User: The target is a Replication factor A C-terminal domain-containing protein from Cannabis sativa, and the binder is a 69-residue minibinder.

Target sequence: MTALQPTEIAKFWIQGKVVIKNLSQSFYYMSCPGCNKGAQKNYNERFLCLCGYESTATPRARIYGQINDDTGSVSVIMFGHEAEQVLGCYATKIIEYSEEEKNKHIENVINELTTKYWILQIYADQEKMKTQRYKNFNVYSIEEAKQEEVPNSSS

Starting binder: VRIIENLEELLERYSKEEIKRLTVQSYLNDKSYAEEFLKELSKLKGMDEYVKEVRKEIKKEVEKRRKQQ

Folding the sequences together gives this model.
Amino acid sequence: MTALQPTEIAKFWIQGKVVIKNLSQSFYYMSCPGCNKGAQKNYNERFLCLCGYESTATPRARIYGQINDDTGSVSVIMFGHEAEQVLGCYATKIIEYSEEEKNKHIENVINELTTKYWILQIYADQEKMKTQRYKNFNVYSIEEAKQEEVPNSSS
Amino acid sequence: VRIIENLEELLERYSKEEIKRLTVQSYLNDKSYAEEFLKELSKLKGMDEYVKEVRKEIKKEVEKRRKQQ
């Protein structure tokens, strides 16, 4: 069957729970709104990006996390809208938080994630996945699924 | 992590509405991938109208995002 993937590794549909192990990550980065590349600039600081876009640096959500199911886990990185779905807020809100407010918000997110089940389309950057140590899949799409089906519901 | 291995399994497990929303999302992140997925969907018997509906939703979302500049 070749319907979803002509090769075994590049692009997949998966499902599971989102787990965030690294609680000290910032959950955003400053980006060029034209190309989404990272910018070492302050919020609202003007700059000319290498892509040619001239604007102000804009926070873009980013989560390093895992997707877990009953067979194991896979590491993922998600950005923008996909990350904001998991965080339950915009990156602009995260950057406004004090450190204490951010920690409380993330604690709430993690508690809520324990009850949520997600469907995702993910892909691998094959060049960066050459080593066993770099295994972050990127996320094309994510949505909270309805309640997980019980495995023994059929006769 | 378990992979959903084929389109038939995907369509049995998730609603067409869920798949449409996810496909619109993926299109906004990678047009080429989403187009490839839609091409594979259209190969399945009886999927032409659904693929047309998904493409219509993509167009609407792209227009909406352009207006929200």
């Amino acid at each position: 069957m070749t319907a979803l993937q002509p090769t075994e590794i590049a692009k997949f549909w998966i499902q599971g729970k989102v787990v965030i192990k690294n609680l000290s990550q910032s959950f955003y980065y400053m980006s060029c709104p034209g190309c989404n590349k990272g910018a070492q600039k302050n919020y609202n600081e003007r700059f000319l990006c290498l892509c040619g876009y001239e604007s102000t640096a804009t926070p873009r959500a980013r989560i390093y996390g895992q997707i877990n199911d009953d067979t194991g886990s896979v590491s993922v990185i998600m950005f923008g809208h996909e990350a904001e779905q998991v965080l339950g807020c915009y990156a602009t809100k995260i950057i406004e938080y004090s450190e204490e407010e951010k920690n409380k918000h993330i604690e709430n997110v993690i508690n809520e994630l324990t009850t949520k089940y997600w469907i995702l389309q993910i892909y691998a950057d094959q060049e960066k996945m050459k080593t066993q140590r770099y295994k972050n899949f990127n996320v094309y799409s994510i949505e909270e699924a309805k309640q997980e089906e019980v495995p023994n519901s059929s006769s | 992590v378990r992979i959903i291995e084929n389109l038939e399994e995907l369509l049995e497990r998730y609603s067409k509405e869920e798949i449409k929303r996810l496909t619109v999302q993926s299109y906004l992140n990678d047009k080429s991938y989403a187009e490839e997925f839609l091409k594979e969907l259209s190969k399945l018997k009886g999927m032409d109208e659904y693929v047309k509906e998904v493409r219509k939703e993509i167009k609407k979302e792209v227009e909406k995002r352009r207006k929200q500049q």

Where do they meet?

Model: The site is mostly target strands, including Trp13, Ile119 and the stretch from Tyr140 to Glu144, with helical His81, Glu82 and Gln85 alongside. The binder's N-terminal loop runs along the strand carrying target Trp13, its second helix lies against target Tyr140 to Glu143, and its third reaches target Lys11. All structures and binding effects here come from computation, and none is measured. Each variant is compared with the parent, the best design so far.

User: What does L22V+Q25K do to the binder?

Model: It ranks far lower, and the model cannot place it reliably. In the second helix, binder Leu22 nestles among target Trp13, Ile119 and Ser141 to Glu143, while binder Gln25 hydrogen-bonds to target Gln85 and the Ile142 backbone. The shorter valine may underfill its spot, but the paired substitutions share the result.

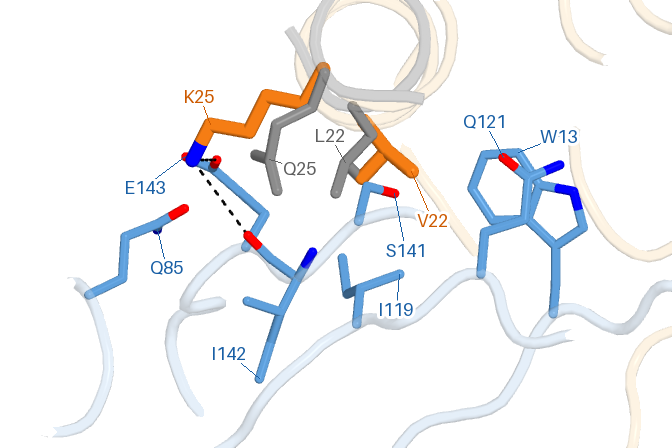
L22V+Q25K near target Trp13, Gln85, Ile119 and Ile142, with old side chains gray, new ones orange and target residues blue. Each close-up shows one of several predicted models, with close polar atoms joined by dashes; the description keeps to bonds found in a majority of the models.

User: And D30E+E36R?

Model: This is a much poorer predicted binder. Binder residue 30, in a loop, trades its hydrogen bond to target Tyr140 for contact with target Trp13 as the pose shifts. In the third helix, binder Glu36 pairs with target Lys11, whereas arginine finds no lasting partner. Reversing that charge plausibly hurts, though it is not tested alone.

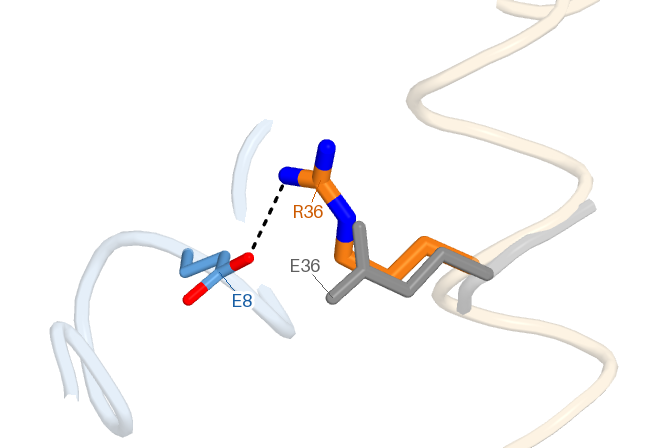
E36R near target Glu8, with the old binder overlaid on the new pose.

User: How does Q25M+E40D fare?

Model: The modelled interface deteriorates. Binder Met25 still touches target His81 but lacks glutamine's hydrogen bonds, and binder Tyr14 and Ser26 lose some packing. Binder residue 40, in the third helix, has no stable target contact either way. Methionine may suit these polar surroundings poorly, but its share is uncertain.

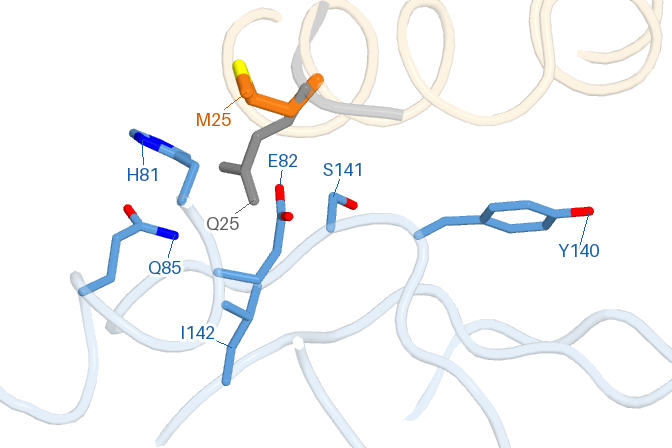
Q25M with target His81, Glu82, Gln85 and Ile142.

User: What about N6L+L7V?

Model: It ranks lower. These binder positions, where the opening loop enters the first helix, make no sustained target contact before or after. Binder Tyr14 stops packing against target Gln15, but the contacts offer no clear explanation.

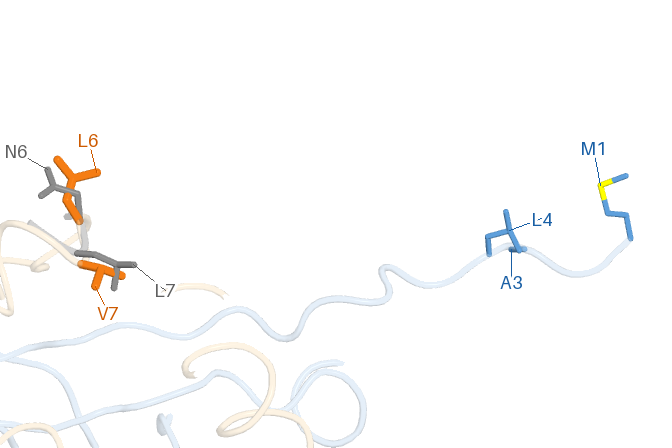
N6L+L7V near target Met1, Ala3 and Leu4.

User: What happens with L10I+Y14L?

Model: By the model, it is far less likely to bind, and no dependable pose emerges. Binder Leu10, in the first helix, rests on target Trp13. Binder Tyr14, in the next loop, hydrogen-bonds to target Gln15 and packs against Ile119. Isoleucine branches closer to the backbone, and leucine lacks tyrosine's ring and hydroxyl, so either could spoil the fit.

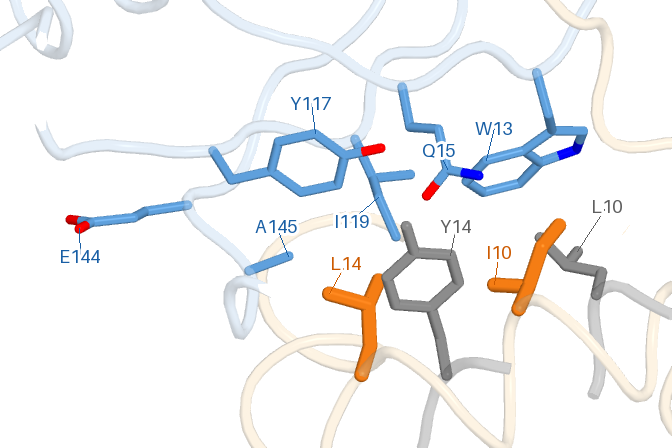
L10I+Y14L with target Trp13, Gln15 and Ile119.

User: And E18K?

Model: The modelled interface improves, and this becomes the parent. Binder Glu18, in the second helix, sits close to the like-charged target Glu143. Lysine forms salt bridges with target Glu143 and Glu149 and hydrogen-bonds to the Glu144 backbone. Turning repulsion into attraction at this acidic patch probably explains the gain, despite some lost packing by binder Tyr14 and Ser26.

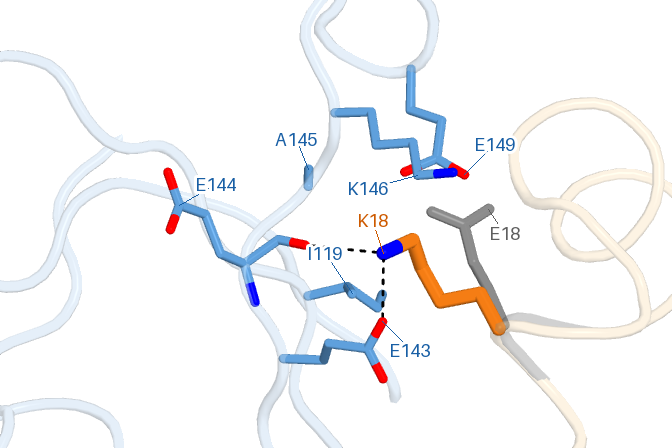
E18K with target Glu143, Glu144 and Glu149.

User: What does I4M+R21K do?

Model: It makes a poorer predicted binder. Binder Met4 keeps isoleucine's backbone pairing with target Trp13 and also reaches Ile119. In the second helix, however, binder Lys21 touches target Glu143 without arginine's salt bridge. Binder Lys18 loses its bridge to that glutamate too, and binder Arg13 releases target Gln15. These losses may outweigh the new contacts.

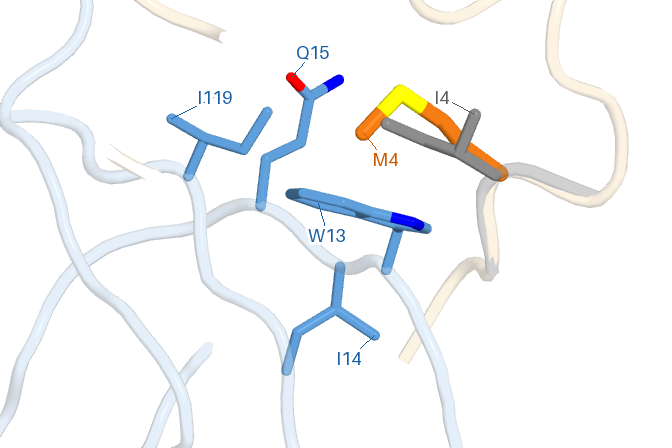
I4M with target Trp13, Ile14, Gln15 and Ile119.

User: How about S26V?

Model: The variant ranks lower. Binder Ser26, in the second helix, only grazes target Gln121, Tyr140 and Ser141. Valine packs against Gln121 and Tyr140, but binder Gln25 loses touch with target His81. The branched side chain may nudge the helix, so more packing need not mean a better fit.

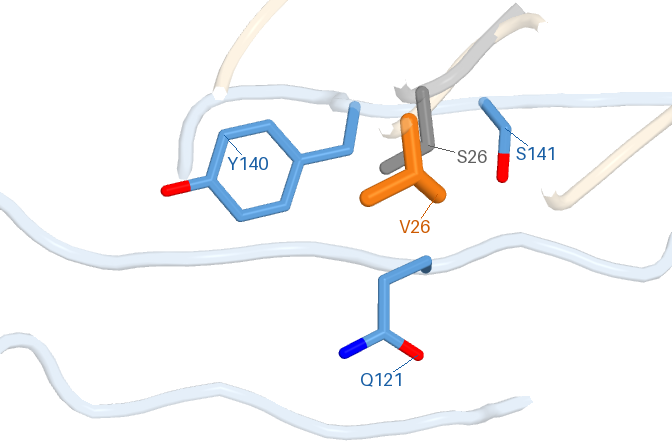
S26V with target Gln121, Tyr140 and Ser141.

User: And S15K?

Model: The model finds it less likely to bind. Binder Ser15, in the loop before the second helix, just brushes target Glu149. Lysine brushes Glu149 and Pro151 without forming a salt bridge. The contacts leave the drop unexplained.

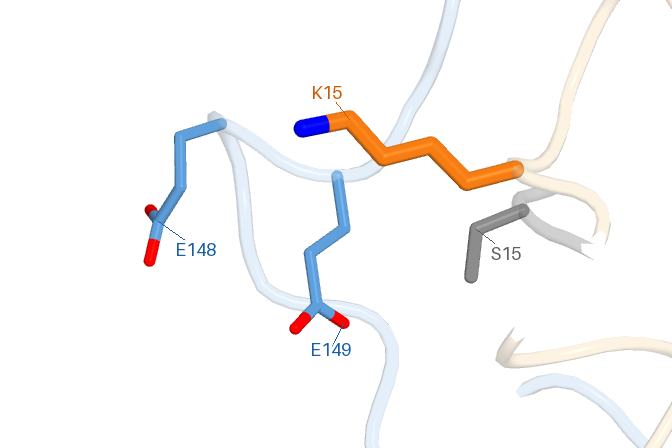
S15K near target Glu148 and Glu149.

User: What comes of Q25E+D30F?

Model: The modelled interface deteriorates sharply. Binder Glu25 keeps the hydrogen bond to the target Ile142 backbone, loses that to Gln85 and brings negative charge near target Glu82. Binder Phe30 packs against target Ile9, Tyr123 and Tyr140 but cannot make aspartate's hydrogen bond to Tyr140. This variant alone cannot separate the effects.

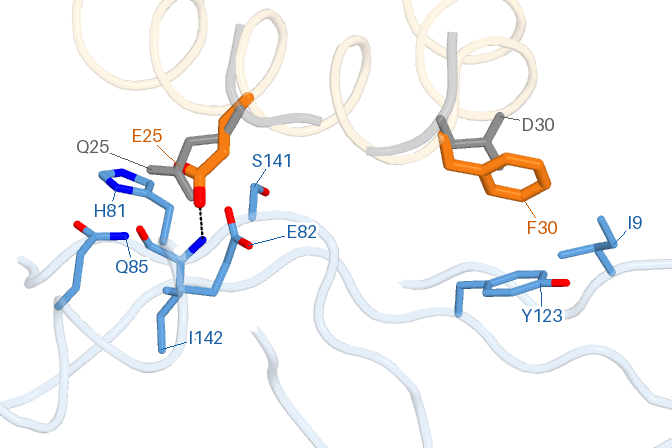
Q25E+D30F with target Ile9, Glu82, Gln85, Tyr123 and Ile142.

User: What about N6S+L7N?

Model: It ranks higher and is carried forward as the parent. Neither binder position holds a target contact, though binder Ile3 now packs against target Ile14. Polar residues may suit the start of the first helix, where serine and asparagine are common caps, but the contacts do not establish that.

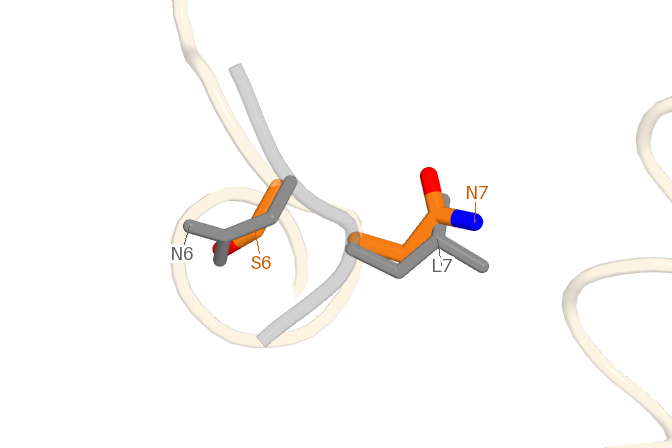
N6S+L7N, with no target residue close enough to be drawn.

User: How does Q25E+Y33S do?

Model: It is a better predicted binder and becomes the parent. In the third helix, binder Tyr33 lies against target Ile9, Lys11 and Tyr140. Serine stays against Tyr140 and hydrogen-bonds to Lys11 through both side chain and backbone. Binder Glu25 retains glutamine's hydrogen bonds, despite nearby target Glu82 and Glu143. Neither substitution earns sole credit, but Glu25 is evidently tolerated here, which casts suspicion on D30F in the earlier pairing.

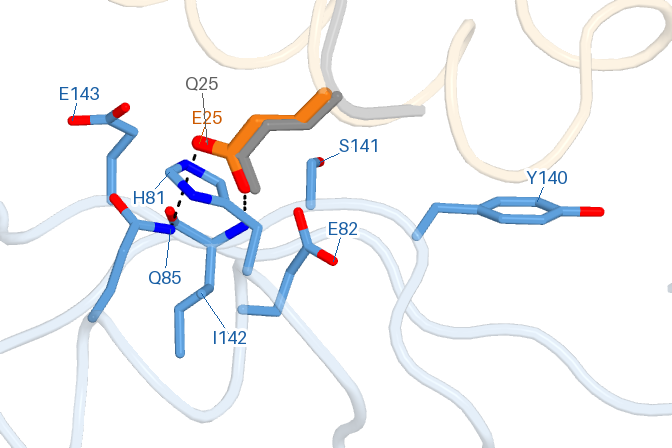
Q25E with target His81, Glu82, Gln85, Ile142 and Glu143.

User: And E25N?

Model: The ranking is essentially unchanged, so the parent keeps Glu25. The shorter binder Asn25 hydrogen-bonds only to target His81, giving up the Gln85 and Ile142 bonds but shedding the like charge. Binder Leu22 and Ser26 gain hydrogen bonds to target Ser141, and Ser26 to target Gln121 as well. These changes may cancel, suggesting that no particular bond from position 25 is essential.

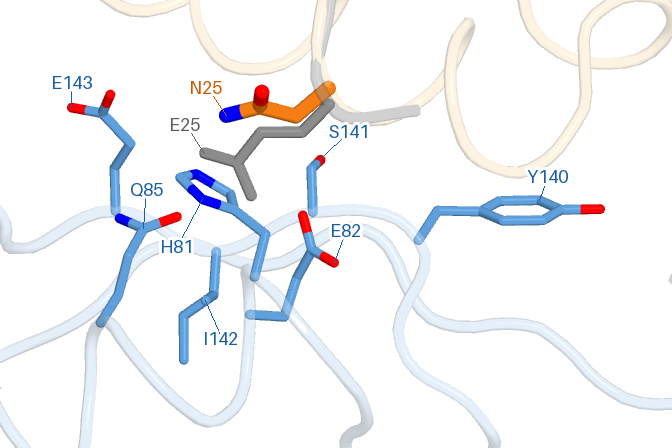
E25N with target His81, Glu82, Gln85 and Ser141.

User: What does R13K+L22A do?

Model: It is far less likely to bind, by the model, which settles on no trustworthy pose. Binder Arg13, in the first helix, only skims target Gln15, Glu149 and Pro151, whereas alanine removes most of the side chain that binder Leu22 sets against target Trp13 and Ile119. Alongside the valine variant, this points to a need for leucine's bulk, although neither isolates it.

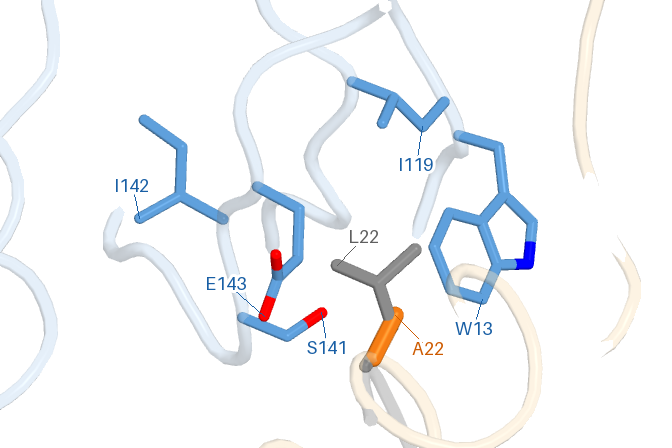
L22A overlaid on the parent's pose, with target Trp13, Ile119 and Ser141 to Glu143.

User: How about V1H+R21H?

Model: This variant ranks much lower, with its placement uncertain. Binder Val1 tucks against target Ile14, Asp69, Ser73 and Val74, where a larger polar ring may fit badly. Histidine is also shorter than binder Arg21 and mostly neutral, so it is unlikely to keep the salt bridge to target Glu143. Either could be responsible.

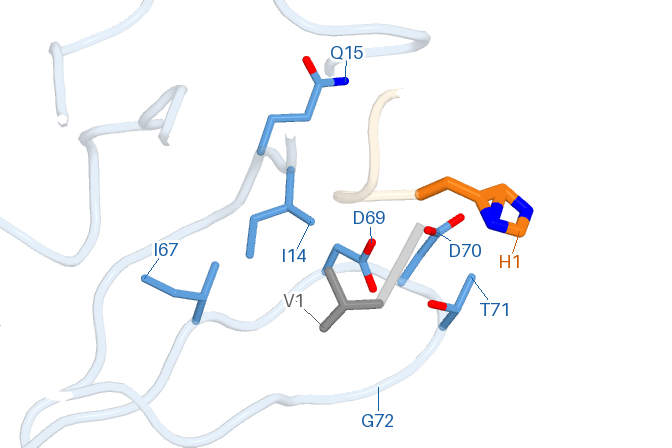
V1H overlaid on the parent's pose, with target Ile14, Asp69 and Thr71.

User: And K18G+E36Q?

Model: The result is a far poorer predicted binder, lacking a convincing pose. Glycine removes the binder Lys18 side chain that engages target Glu143, Glu144 and Glu149, and may loosen the helix. Glutamine removes the charge that pairs binder Glu36 with target Lys11. Both losses could contribute, and the parent stays.

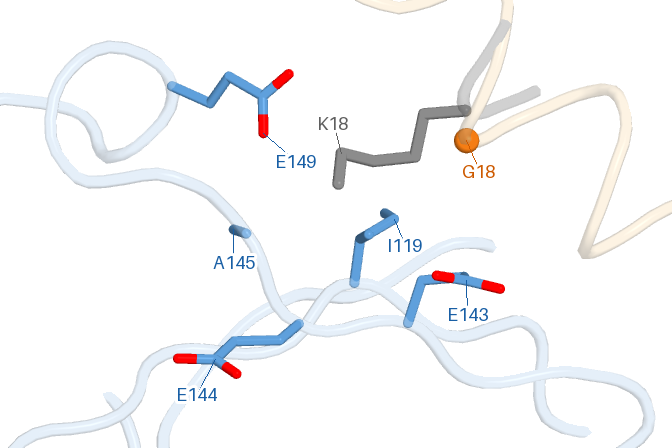
K18G overlaid on the parent's pose, with target Glu143, Glu144 and Glu149.

User: Which design is best overall?

Model: The one carrying N6S+L7N+E18K+Q25E+Y33S. It ranks far higher than the start and has a confidently predicted interface, though whether it really binds is unknown.

Final binder: VRIIESNEELLERYSKEKIKRLTVESYLNDKSSAEEFLKELSKLKGMDEYVKEVRKEIKKEVEKRRKQQ

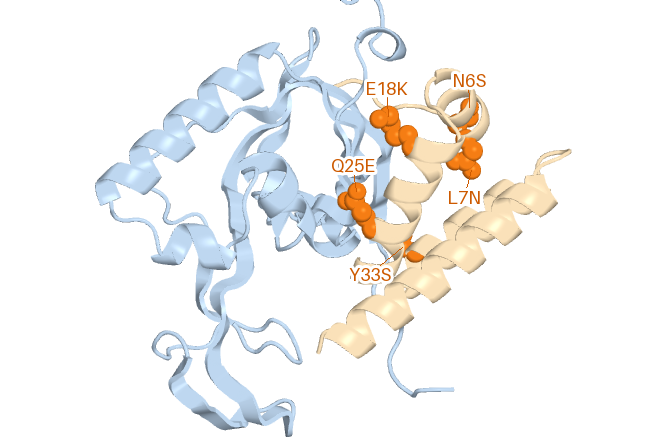
The whole final complex, with the target pale blue, the binder pale orange and side chains that differ from the start as orange spheres.

User: What does this target want from a binder?

Model: The predictions favor a hydrophobic center flanked by matched charges. Binder Ile4, Leu10, Leu22 and Phe37 cover target Trp13, while Val1 and the neighboring backbone hold the N-terminal loop against the target. Lysine at binder position 18, facing the acidic patch around target Glu143 and Glu149, is the clearest gain, being the only one isolated.

Paired substitutions give weaker support for keeping binder Arg21 by target Glu143, Glu36 by target Lys11, Asp30 by target Tyr140 and Tyr14 by target Gln15. The predictions also favor polar residues at binder positions 6, 7 and 25, and serine at 15, 26 and, with Glu25, 33. They argue against an acid at 18, a smaller side chain at 22, losing the charges at 18, 21 or 36, and adding hydrophobic bulk at 26 or 30 merely for more contact.